# Editing an antibody Fv against the PAZ domain of human Piwi-like protein 1

The Fv covers a mixed surface on the PAZ domain of human Piwi-like protein 1. Aromatic and aliphatic side chains from helices and nearby loops form a hydrophobic patch, and acidic residues and lysines offer charged partners beyond it. All structures and binding outcomes described here are computed, and none is measured.

Target sequence: TVLDFMFNFYHQTEEHKFQEQVSKELIGLVVLTKYNNKTYRVDDIDWDQNPKSTFKKADGSEVSFLEYYRKQYNQEITDLKQPVLVSQPKRRRGPGGTLPGPAMLIPELCYLTG

Starting Fv: VH: QVQLVQSGAEVKKPGSSVKVSCKASGYISSGSPVSWVRQAPGQGLEWMGRILPSRGTTNYAQKFQGRVTITADKSTSTAYMELSSLRSEDTAVYYCARWPPWTPRGISEEYWGQGTTVTVSS VL: QSVLTQPPSASGTPGQRVTISCSGSSSNFGYADVNWYQQLPGTAPKLLIYDDDERERGVPDRFSGSKSGTSASLAISGLQSEDEADYYCAAFIHSLRIWVFGGGIKLTVL

In silico complex, binder last:
């Protein structure tokens, strides 16, 4: 998983430079979500969020990433301190659509594609 | 070794503004937020707000929304807190602090500045 | 105003175990991340416990944190005279991305 990569990369870096250096390795890569097999480019890492962070659903209700992935995809997130990956949407290439907001991804639930 | 060094004490009149600086004298990740916390004489700690220097994003406590502006200059490793429309109850010691970022081993390097006394007197 | 409540004071004698409490409002406290701070007179606060129960580097293991329901606790075992200080809990409110401090508790070592 991307989380496993981050753990292994940590042992190769100076502790105080970890965030900067792992960001250089991950930003620009393509990841595969294990629960629906979709690909996303990692555009940023949000170090200020984790699975306990909340967001607003379209209906105005507020839910954590932890609860969202459990309910929506039957996925249990086990590391509650990991950061969140950000993937910006591509422009829509068909008629009638609006651009979605950024996808927020959990490293534990993503594989690197190389 | 990292130290956070804050600007010197200030005496201000009601209605004016104060801008306190907080400079890091060592390496700190730009992904490490800078928070501002104040403490009035004989009172508890009060969190005012923070900035994430890597993104420039800020979050403010509701009490200070509209009066506080927190900024950062990554090139000089300096954060600033500006509080406007000062009142006597803003008399306090103002601290900056940098919370450590997440790593697989947890956190290890929270740093606090020495504090800046701001006195607001009429 | 603070959404975290701490008793104003506590006391203990050297060698005892003392527990310092912090209570949140009923909404969202169970999801908050709680930190504990020690403040000696005339000094900046010092982080002791982060993420509810993780000890900051260099903090003696006689300090421990826990959280259950709407309450968080800091326990100090083997109480020493230098533990006489003010102690603050702080909670991170994920929906607002802000921290809130409790009112603080003065610990006296008799």
């Amino acid at each position: 998983t991307v989380l496993d990569f981050m753990f292994n990369f940590y042992h190769q870096t100076e502790e105080h430079k970890f965030q900067e250096q792992v960001s250089k390795e991950l930003i620009g890569l393509v990841v595969l979500t294990k629960y629906n097999n979709k690909t996303y480019r990692v555009d940023d890492i949000d170090w200020d969020q984790n699975p306990k962070s909340t967001f607003k659903k379209a209906d105005g209700s507020e839910v954590s990433f932890l609860e969202y992935y459990r309910k929506q995809y039957n996925q249990e997130i086990t590391d509650l301190k990991q950061p969140v990956l950000v993937s910006q949407p591509k422009r829509r290439r068909g008629p009638g659509g609006t651009l979605p907001g950024p996808a927020m991804l959990i490293p534990e639930l993503c594989y690197l594609t190389g | 070794q990292v130290q956070l060094v804050q600007s010197g004490a200030e005496v201000k009149k009601p209605g004016s503004s104060v801008k306190v600086s907080c400079k890091a004298s060592g390496y700190i990740s730009s992904g490490s937020p800078v928070s501002w916390v104040r403490q009035a004489p004989g009172q508890g700690l009060e969190w005012m707000g923070r900035i994430l220097p890597s993104r420039g994003t800020t979050n403010y406590a509701q009490k200070f929304q509209g009066r506080v502006t927190i900024t950062a200059d990554k090139s000089t490793s300096t954060a600033y807190m500006e509080l406007s429309s000062l009142r006597s109850e803003d008399t306090a010691v103002y601290y900056c602090a940098r919370w450590p970022p997440w790593t697989p081993r947890g956190i290890s390097e929270e740093y606090w500045g020495q504090g800046t006394t701001v006195t607001v007197s009429s | 105003q603070s959404v975290l409540t701490q008793p104003p004071s506590a006391s203990g004698t050297p060698g005892q175990r003392v527990t310092i409490s912090c209570s949140g409002s009923s909404s969202n406290f169970g999801y908050a991340d709680v930190n504990w701070y020690q403040q000696l007179p005339g000094t900046a606060p010092k982080l002791l416990i982060y993420d509810d129960d993780e000890r900051e580097r260099g903090v003696p293991d006689r300090f421990s944190g826990s959280k259950s329901g709407t309450s968080a606790s800091l326990a100090i075992s083997g109480l020493q005279s230098e533990d006489e200080a003010d102690y603050y809990c702080a909670a991170f409110i994920h929906s607002l991305r802000i921290w809130v401090f409790g009112g603080g508790i003065k610990l006296t070592v008799l």

Numbering is sequential along each chain. Binder residues carry the prefix VH or VL, and residues without a prefix belong to the target.

In the starting model, VH Trp102 of CDR-H3 lies against Leu3, Phe7, Phe18, Trp47 and the loop from Lys81 to Pro83. Binder arginines pair with Glu15, Asp44, Asp46 and Asp48, while VL carboxylates pair with Lys52 and Lys81. Each variant is made from and compared with the reference, the best design so far, which is initially the starting Fv.

## VL Tyr31Leu

VL Tyr31Leu gives a better predicted binder and becomes the reference. In CDR-L1, the tyrosine only grazes Lys52, and the smaller leucine only grazes Lys52 and Ser64. Elsewhere, VL Asp33 gains a salt bridge to Lys81 and VH Tyr27 loses a hydrogen bond to Glu20. The local contacts do not explain the gain, which may be indirect.

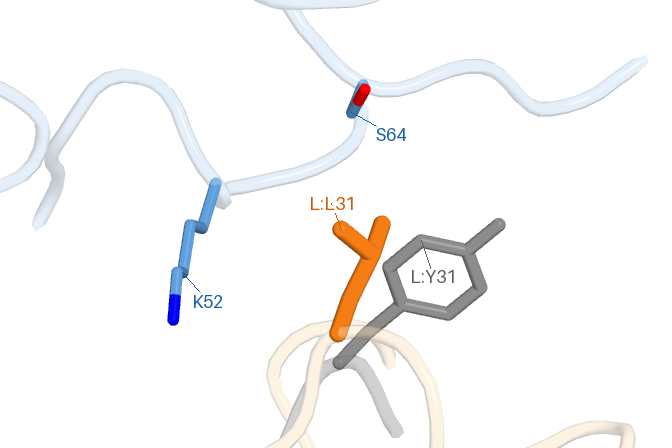
VL Tyr31Leu near Lys52 and Ser64, with the old side chain in gray, the new one in orange and target residues in blue. The close-ups each come from a single predicted structure, whose polar contacts are dashed; the discussion ignores those that don't recur across predictions.

## VH Thr103Lys

With VH Thr103Lys, predicted binding is about the same, and the reference stands. The CDR-H3 threonine rests against Tyr10 and Phe18. Lysine keeps Tyr10 but exchanges Phe18 for a salt bridge to Glu15. VH Pro104 also leaves Phe18 and VH Arg55 leaves Asp46, so these losses may cancel the new charge pair.

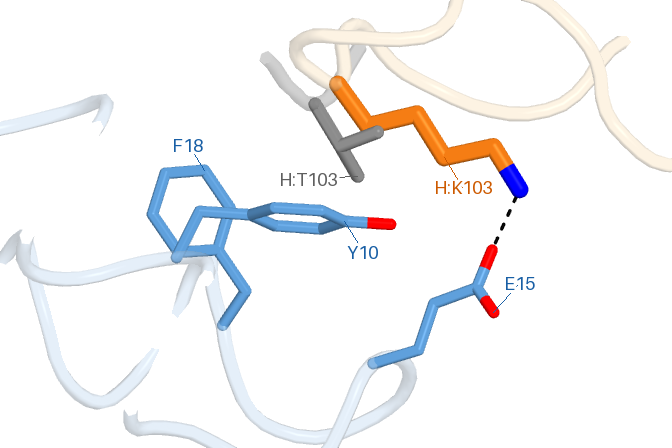
VH Thr103Lys with Tyr10, Glu15 and Phe18.

## VH Tyr27Asn

VH Tyr27Asn yields a comparable predicted binder and is not kept. Both side chains lie against helical His16 from CDR-H1, which suggests that this contact does not need an aromatic ring. VH Arg55 loses Asp46 and VH Thr103 loses Phe18, at no evident net cost.

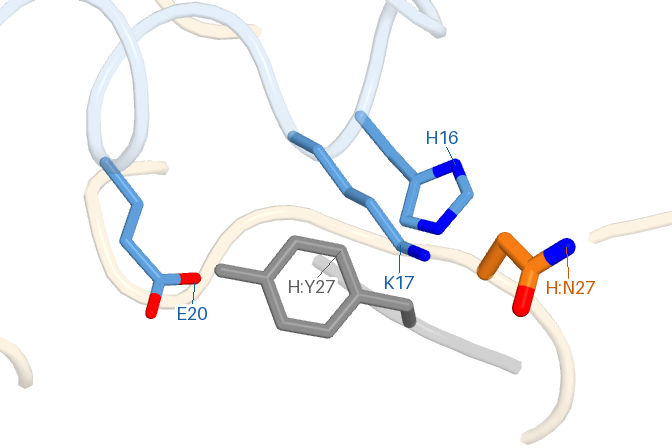
VH Tyr27Asn with His16, Lys17 and Glu20.

## VH Gly31Tyr and VH Thr103Tyr

Together, VH Gly31Tyr and VH Thr103Tyr make a slightly better predicted binder, and both are carried forward. In CDR-H1, glycine scarcely reaches Gln19 and Trp47, whereas tyrosine covers both and Glu20. VH Tyr103 gives up the threonine's contact with Tyr10 and spreads over Leu3, Phe18, Trp47 and Lys81 to Pro83.

VH Trp102 meanwhile loses Phe18, Gln82 and Pro83. One ring partly replaces another on the hydrophobic patch, which may be why the gain is small. Neither edit can be credited alone.

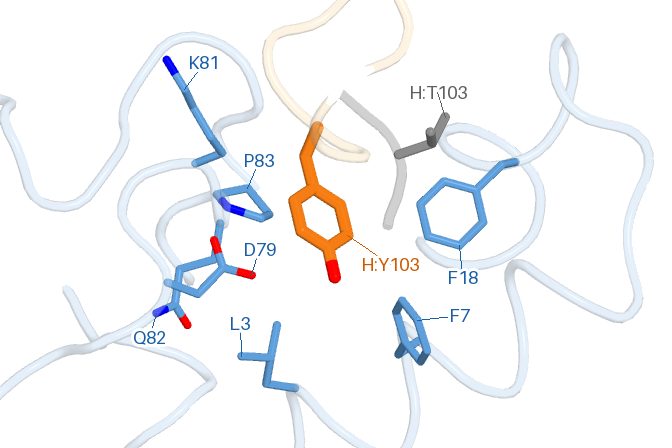
VH Thr103Tyr with Leu3, Phe7, Phe18, Asp79 and Lys81 to Pro83.

## VH Arg50Ala and VL Arg97Leu

The variant with VH Arg50Ala and VL Arg97Leu is a poorer predicted binder and is set aside. VH Arg50 in CDR-H2 forms a salt bridge with Asp48, and VL Arg97 in CDR-L3 hydrogen-bonds to Gln49. Their nonpolar replacements hold no steady contact. The pose shifts, separating VH Leu52 from Asp48 and VH Arg55 from Asp44. Polar partners for this target loop probably help to position the Fv.

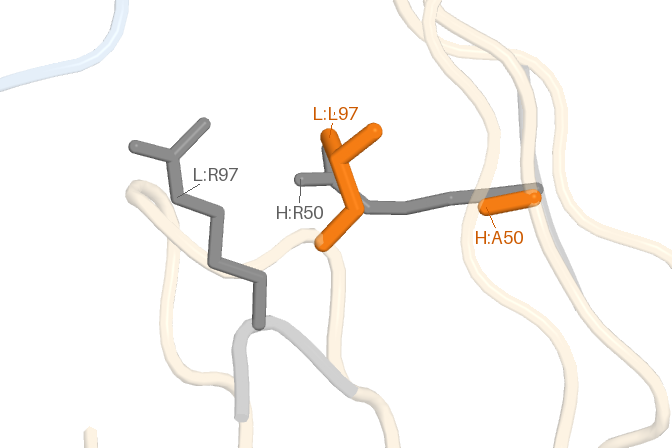
VH Arg50Ala and VL Arg97Leu, with the old binder laid onto the new pose and no target residue close enough to draw.

## VH Tyr103Gln and VH Pro104Asn

Combining VH Tyr103Gln with VH Pro104Asn produces a poorer predicted binder, so the reference is retained. The tyrosine's broad contact with the hydrophobic patch shrinks to a glancing touch of glutamine on Lys81. Proline rests on Tyr10, while asparagine only brushes Phe18. Flexible amides likely suit this nonpolar surface less well than rings, and removing proline may also loosen CDR-H3.

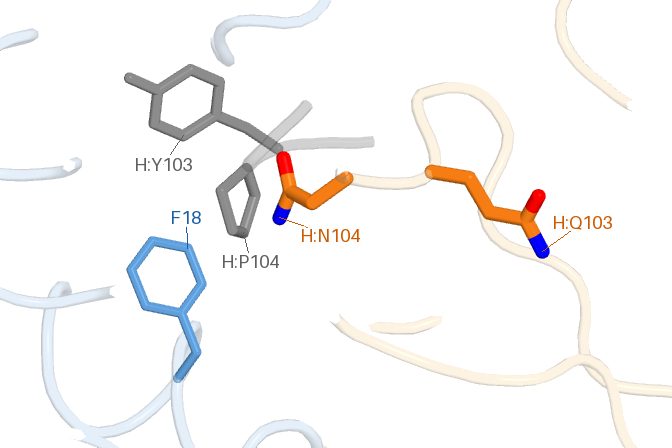
VH Tyr103Gln and VH Pro104Asn near Phe18, with the old binder laid onto the new pose.

## VH Tyr31Leu

VH Tyr31Leu leaves predicted binding essentially unchanged and is not adopted. Leucine retains Gln19 and Trp47 but not Glu20, so an aliphatic side chain appears sufficient here. CDR-H3 also rearranges: VH Trp102 gains Met6 and Phe7 as VH Tyr103 leaves Leu3, Phe18 and Trp47.

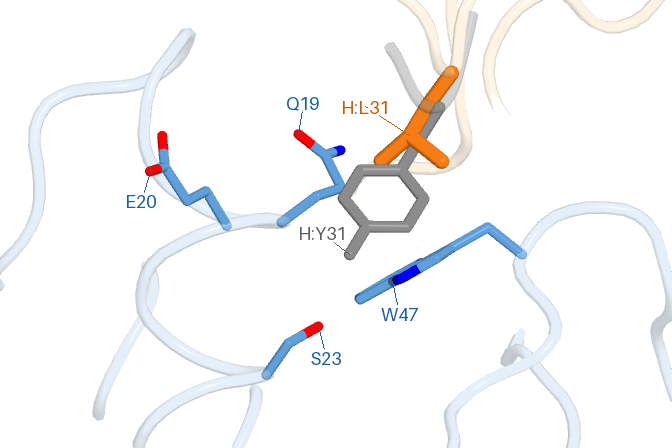
VH Tyr31Leu with Gln19, Glu20, Ser23 and Trp47.

## VH Arg50Tyr

The VH Arg50Tyr variant is neither a better nor a poorer predicted binder, and the reference keeps arginine. Tyrosine replaces the salt bridge to Asp48 with a hydrogen bond and packing against the same residue, and VH Thr57 adds its own hydrogen bond there. Neutral donors can apparently serve this carboxylate about as well as a positive charge.

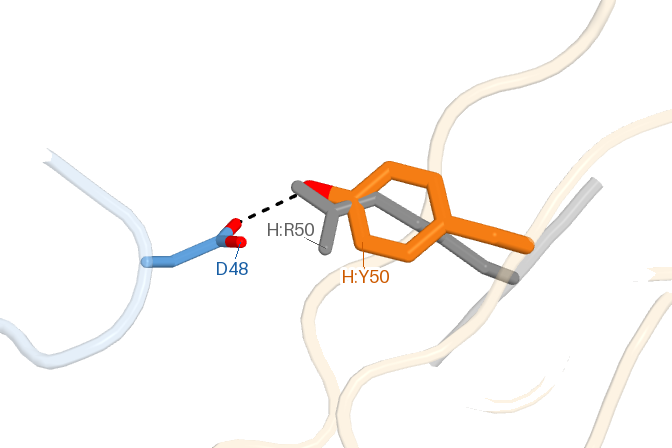
VH Arg50Tyr beside Asp48.

## VH Arg55Lys and VL Leu31Gln

VH Arg55Lys with VL Leu31Gln is a better predicted binder and becomes the reference. In CDR-H2, lysine preserves the salt bridge to Asp44, on a target strand, and drops the arginine's contact with Asp46. VL Gln31 makes a backbone hydrogen bond to Lys52, which leucine only grazes.

VH Trp102 also takes up Leu3, Met6 and Phe18, while VH Tyr103 withdraws from Leu3, Trp47 and Lys81. The larger indole may fill the patch more effectively, but this variant alone cannot show which edit matters.

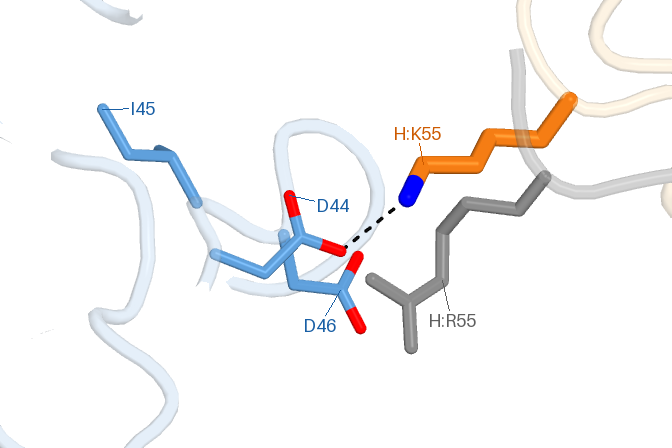
VH Arg55Lys with Asp44, Ile45 and Asp46.

## VH Leu52Val and VH Pro101Leu

Predicted binding stays level with VH Leu52Val and VH Pro101Leu, and neither is kept. The shorter valine in CDR-H2 hardly reaches Asp48, against which leucine rests. In CDR-H3, the new leucine meets Gln19 as proline does. Added hydrogen bonds to Glu20 and the Glu15 backbone may offset the departure of VH Trp102 from Met6 and Phe18.

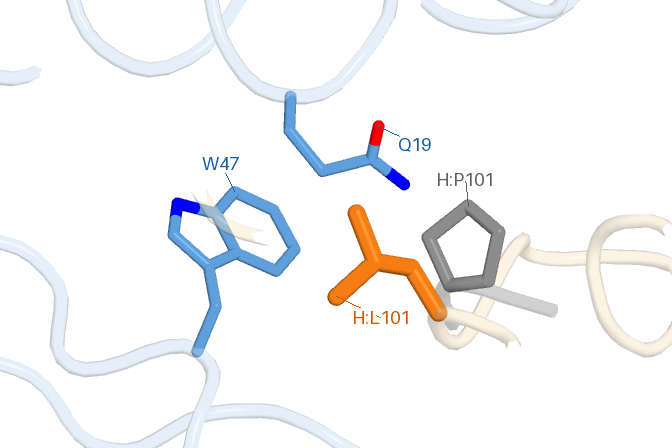
VH Pro101Leu with Gln19 and Trp47.

## VH Glu109Lys and VL Gln31Leu

VH Glu109Lys and VL Gln31Leu give a similar predicted binder, leaving the reference in place. The charge reversal falls on a CDR-H3 position with no steady target contact before or after. VL Leu31 keeps the backbone hydrogen bond to Lys52, so that bond evidently does not require glutamine.

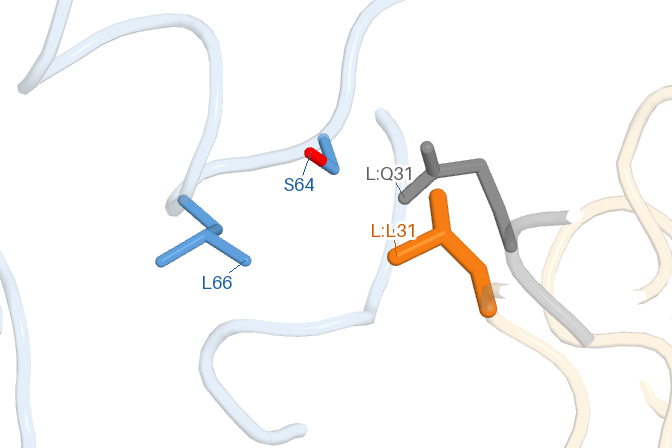
VL Gln31Leu with Ser64 and Leu66.

## VH Arg105Leu and VL Ser95His

Pairing VH Arg105Leu with VL Ser95His makes little difference to predicted binding, and the pair is dropped. The CDR-H3 arginine lies against Tyr10, hydrogen-bonds to it and pairs with Glu15, whereas leucine settles on Phe7. In CDR-L3, serine's contact with Glu62 gives way to histidine's with Thr54. The new nonpolar contact, with hydrogen bonds from VL Gln31 to Ser64 and Glu67, may balance the losses.

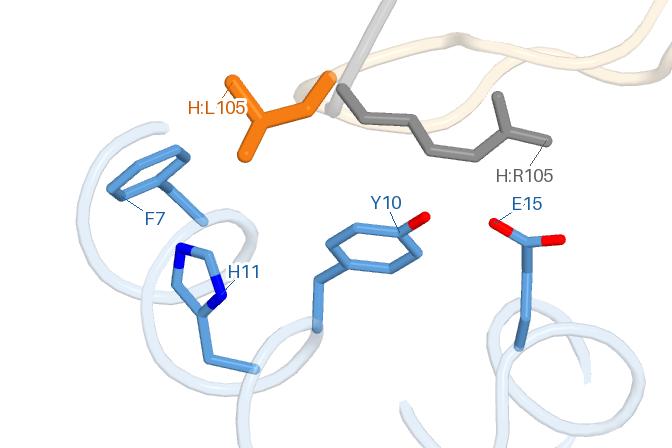
VH Arg105Leu with Phe7, Tyr10, His11 and Glu15.

## VL Arg97His

As a predicted binder, VL Arg97His roughly matches the reference and does not replace it. Arginine forms a salt bridge with Asp48 and lies along Gln49, while histidine sits against Asp48 and hydrogen-bonds to it. As at VH position 50, a hydrogen bond seems an adequate substitute for the charge pair.

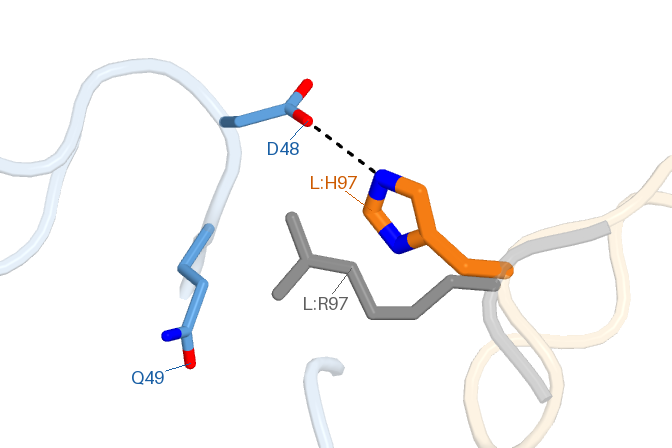
VL Arg97His with Asp48 and Gln49.

## VH Lys55Arg and VH Ser108Leu

VH Lys55Arg plus VH Ser108Leu results in a poorer predicted binder, which is not retained. Arginine keeps the Asp44 salt bridge and adds bonds to Asp46 and the Ile45 backbone. VH position 108 in CDR-H3 has no steady contact with either side chain. These local contacts do not explain the decline, although the lost backbone bond between VL Gln31 and Lys52 may contribute.

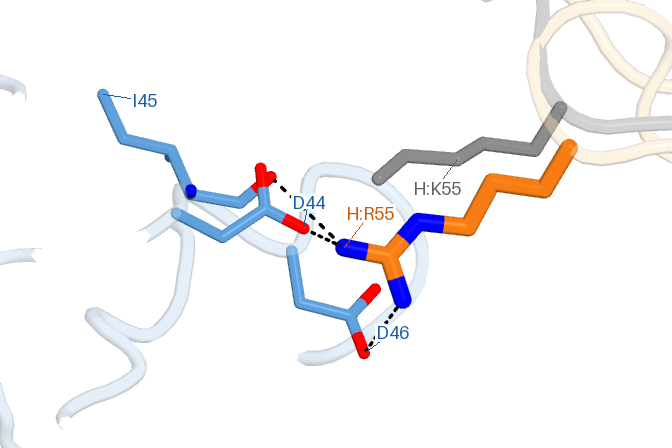
VH Lys55Arg with Asp44, Ile45 and Asp46.

## VL Gln31Leu

On its own, VL Gln31Leu is an equivalent predicted binder, and glutamine stays. Leucine preserves the backbone hydrogen bond to Lys52 and also leans against that residue. Because undoing VL Leu31Gln costs nothing evident, its partner edit, VH Arg55Lys, is the likelier source of their joint gain.

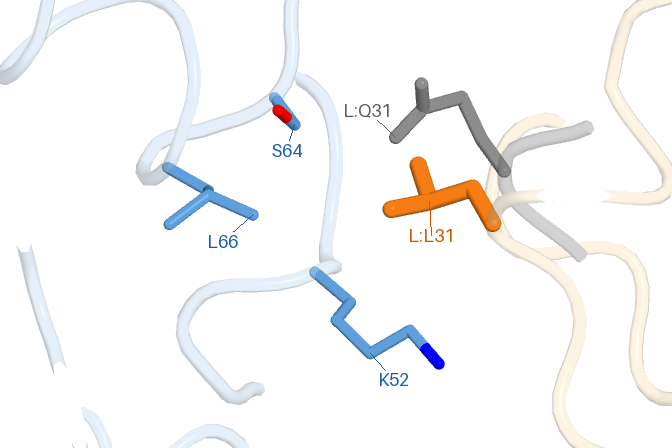
VL Gln31Leu with Lys52, Ser64 and Leu66.

## VH Leu52Ile and VH Trp99Glu

The combination of VH Leu52Ile and VH Trp99Glu is probably a poorer predicted binder and is left behind. Isoleucine meets Asp48 as leucine does, and neither residue at VH position 99 steadily touches the target. However, VH Trp102 loses Leu3, Met6 and Phe18, while hydrogen bonds to Gln19 and Glu20 appear elsewhere. VH Trp99 may support the shape of CDR-H3, though its effect is not isolated.

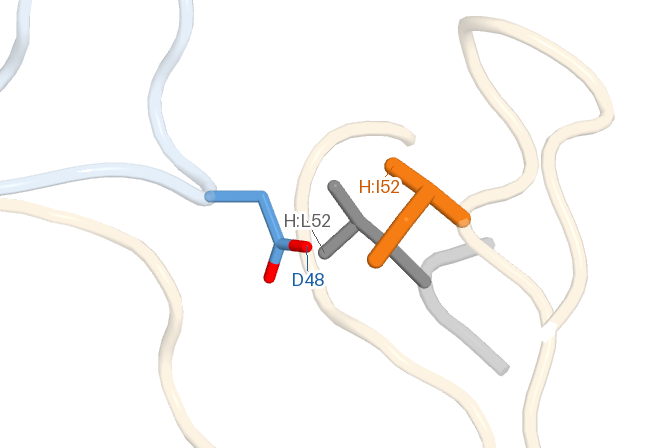
VH Leu52Ile beside Asp48.

## VH Pro100Asp and VH Tyr103Thr

With VH Pro100Asp and VH Tyr103Thr, the Fv is a far poorer predicted binder, and both edits are discarded. In the reference, VH Tyr103 lies on Tyr10, Glu15 and Phe18, and VH Pro100 has no steady contact. The variant cannot be placed reliably on the target, so its contacts are unknown. Earlier designs accommodate VH Thr103, which casts suspicion on replacing a loop-stiffening proline with a charge, but the combination could also be responsible.

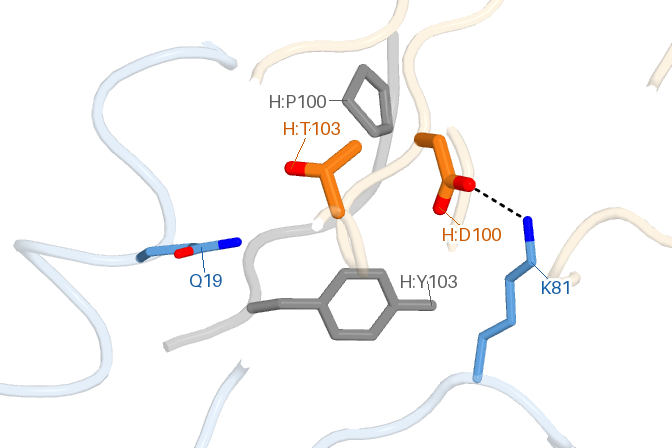
VH Pro100Asp and VH Tyr103Thr with Gln19 and Lys81, the old binder laid onto the new pose.

## VH Leu52Arg and VL Gln31Glu

VH Leu52Arg and VL Gln31Glu together yield a poorer predicted binder, so the reference holds. Where leucine simply rests on Asp48, arginine forms a salt bridge with it and hydrogen-bonds to the Trp47 backbone. VH Arg50 loses its own bridge to Asp48, suggesting that the arginines compete. VL Glu31 keeps the backbone bond to Lys52, although a cost from its added charge cannot be excluded.

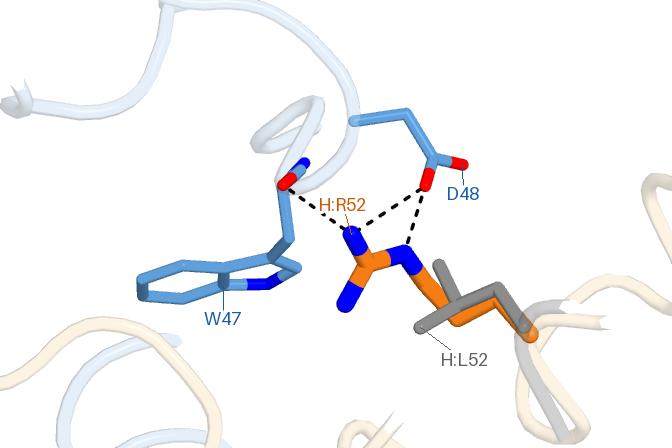
VH Leu52Arg with Trp47 and Asp48.

## VH Lys55Arg

VH Lys55Arg alone makes a poorer predicted binder, and lysine is kept. Both residues pair with Asp44, and arginine adds a hydrogen bond to the Ile45 backbone. Farther away, VH Arg105 no longer rests on Tyr10 and VL Gln31 loses its backbone bond to Lys52. This isolates a predicted preference for lysine, perhaps because accommodating the bulkier guanidinium group disturbs the fit elsewhere.

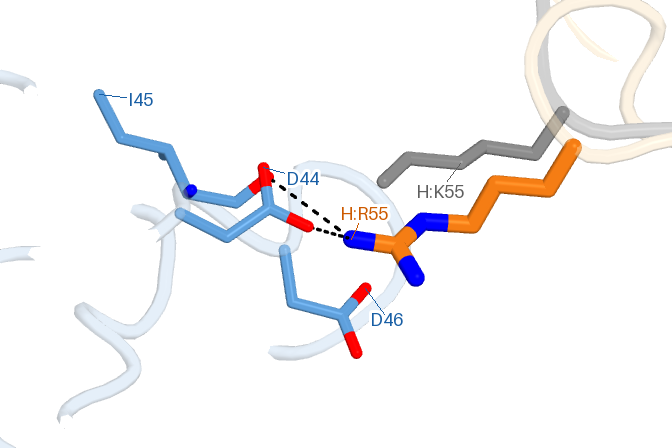
VH Lys55Arg beside Asp44, Ile45 and Asp46.

## The final design

The best design overall carries VH Gly31Tyr, VH Arg55Lys, VH Thr103Tyr and VL Tyr31Gln, the last reached by way of leucine. It is a far better predicted binder than the starting Fv, and its interface is modelled with moderate confidence.

Final Fv: VH: QVQLVQSGAEVKKPGSSVKVSCKASGYISSYSPVSWVRQAPGQGLEWMGRILPSKGTTNYAQKFQGRVTITADKSTSTAYMELSSLRSEDTAVYYCARWPPWYPRGISEEYWGQGTTVTVSS VL: QSVLTQPPSASGTPGQRVTISCSGSSSNFGQADVNWYQQLPGTAPKLLIYDDDERERGVPDRFSGSKSGTSASLAISGLQSEDEADYYCAAFIHSLRIWVFGGGIKLTVL

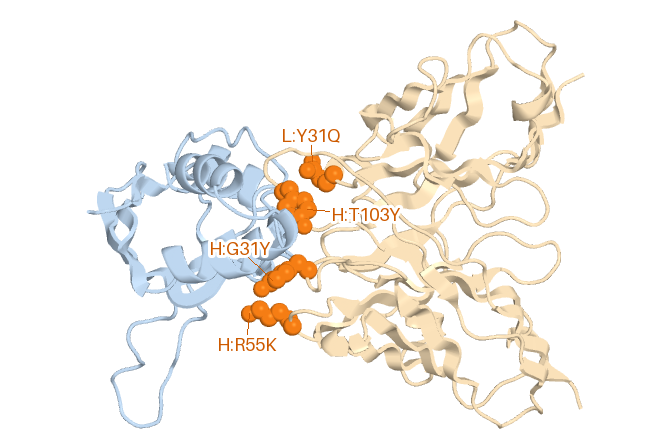
The whole final complex, with the target in pale blue, the binder in pale orange and side chains that differ from the start as orange spheres.

## What the target wants from a binder

The predictions favor a ring-rich CDR-H3 on the hydrophobic patch. VH Trp102, which is never edited, covers Leu3, Met6, Phe7, Phe18, Trp47 and Lys81 to Pro83, while VH Tyr103 and VH Pro104 meet Tyr10 and Phe18. Nearby, either tyrosine or leucine at VH position 31 serves against Gln19 and Trp47.

On the acidic stretch, they favor lysine over arginine at VH position 55, facing Asp44. Asp48 accepts a salt bridge or a hydrogen bond from VH position 50 and VL position 97, each varied with the other's arginine in place, alongside an aliphatic residue at VH position 52. VL Asp33 and VL Asp51 supply the negative charge for the target's lysines. Glutamine and leucine do about equally well at VL position 31, where leucine is preferred to tyrosine.

The predictions discourage nonpolar replacement of both VH Arg50 and VL Arg97, amides at VH positions 103 and 104, another arginine beside Asp48, and acidic residues at VH position 100 and, less certainly, 99. Each of these cautions rests on paired edits. Added contacts at an edited residue do not by themselves make a better predicted binder, because the rest of the interface can lose its own in exchange.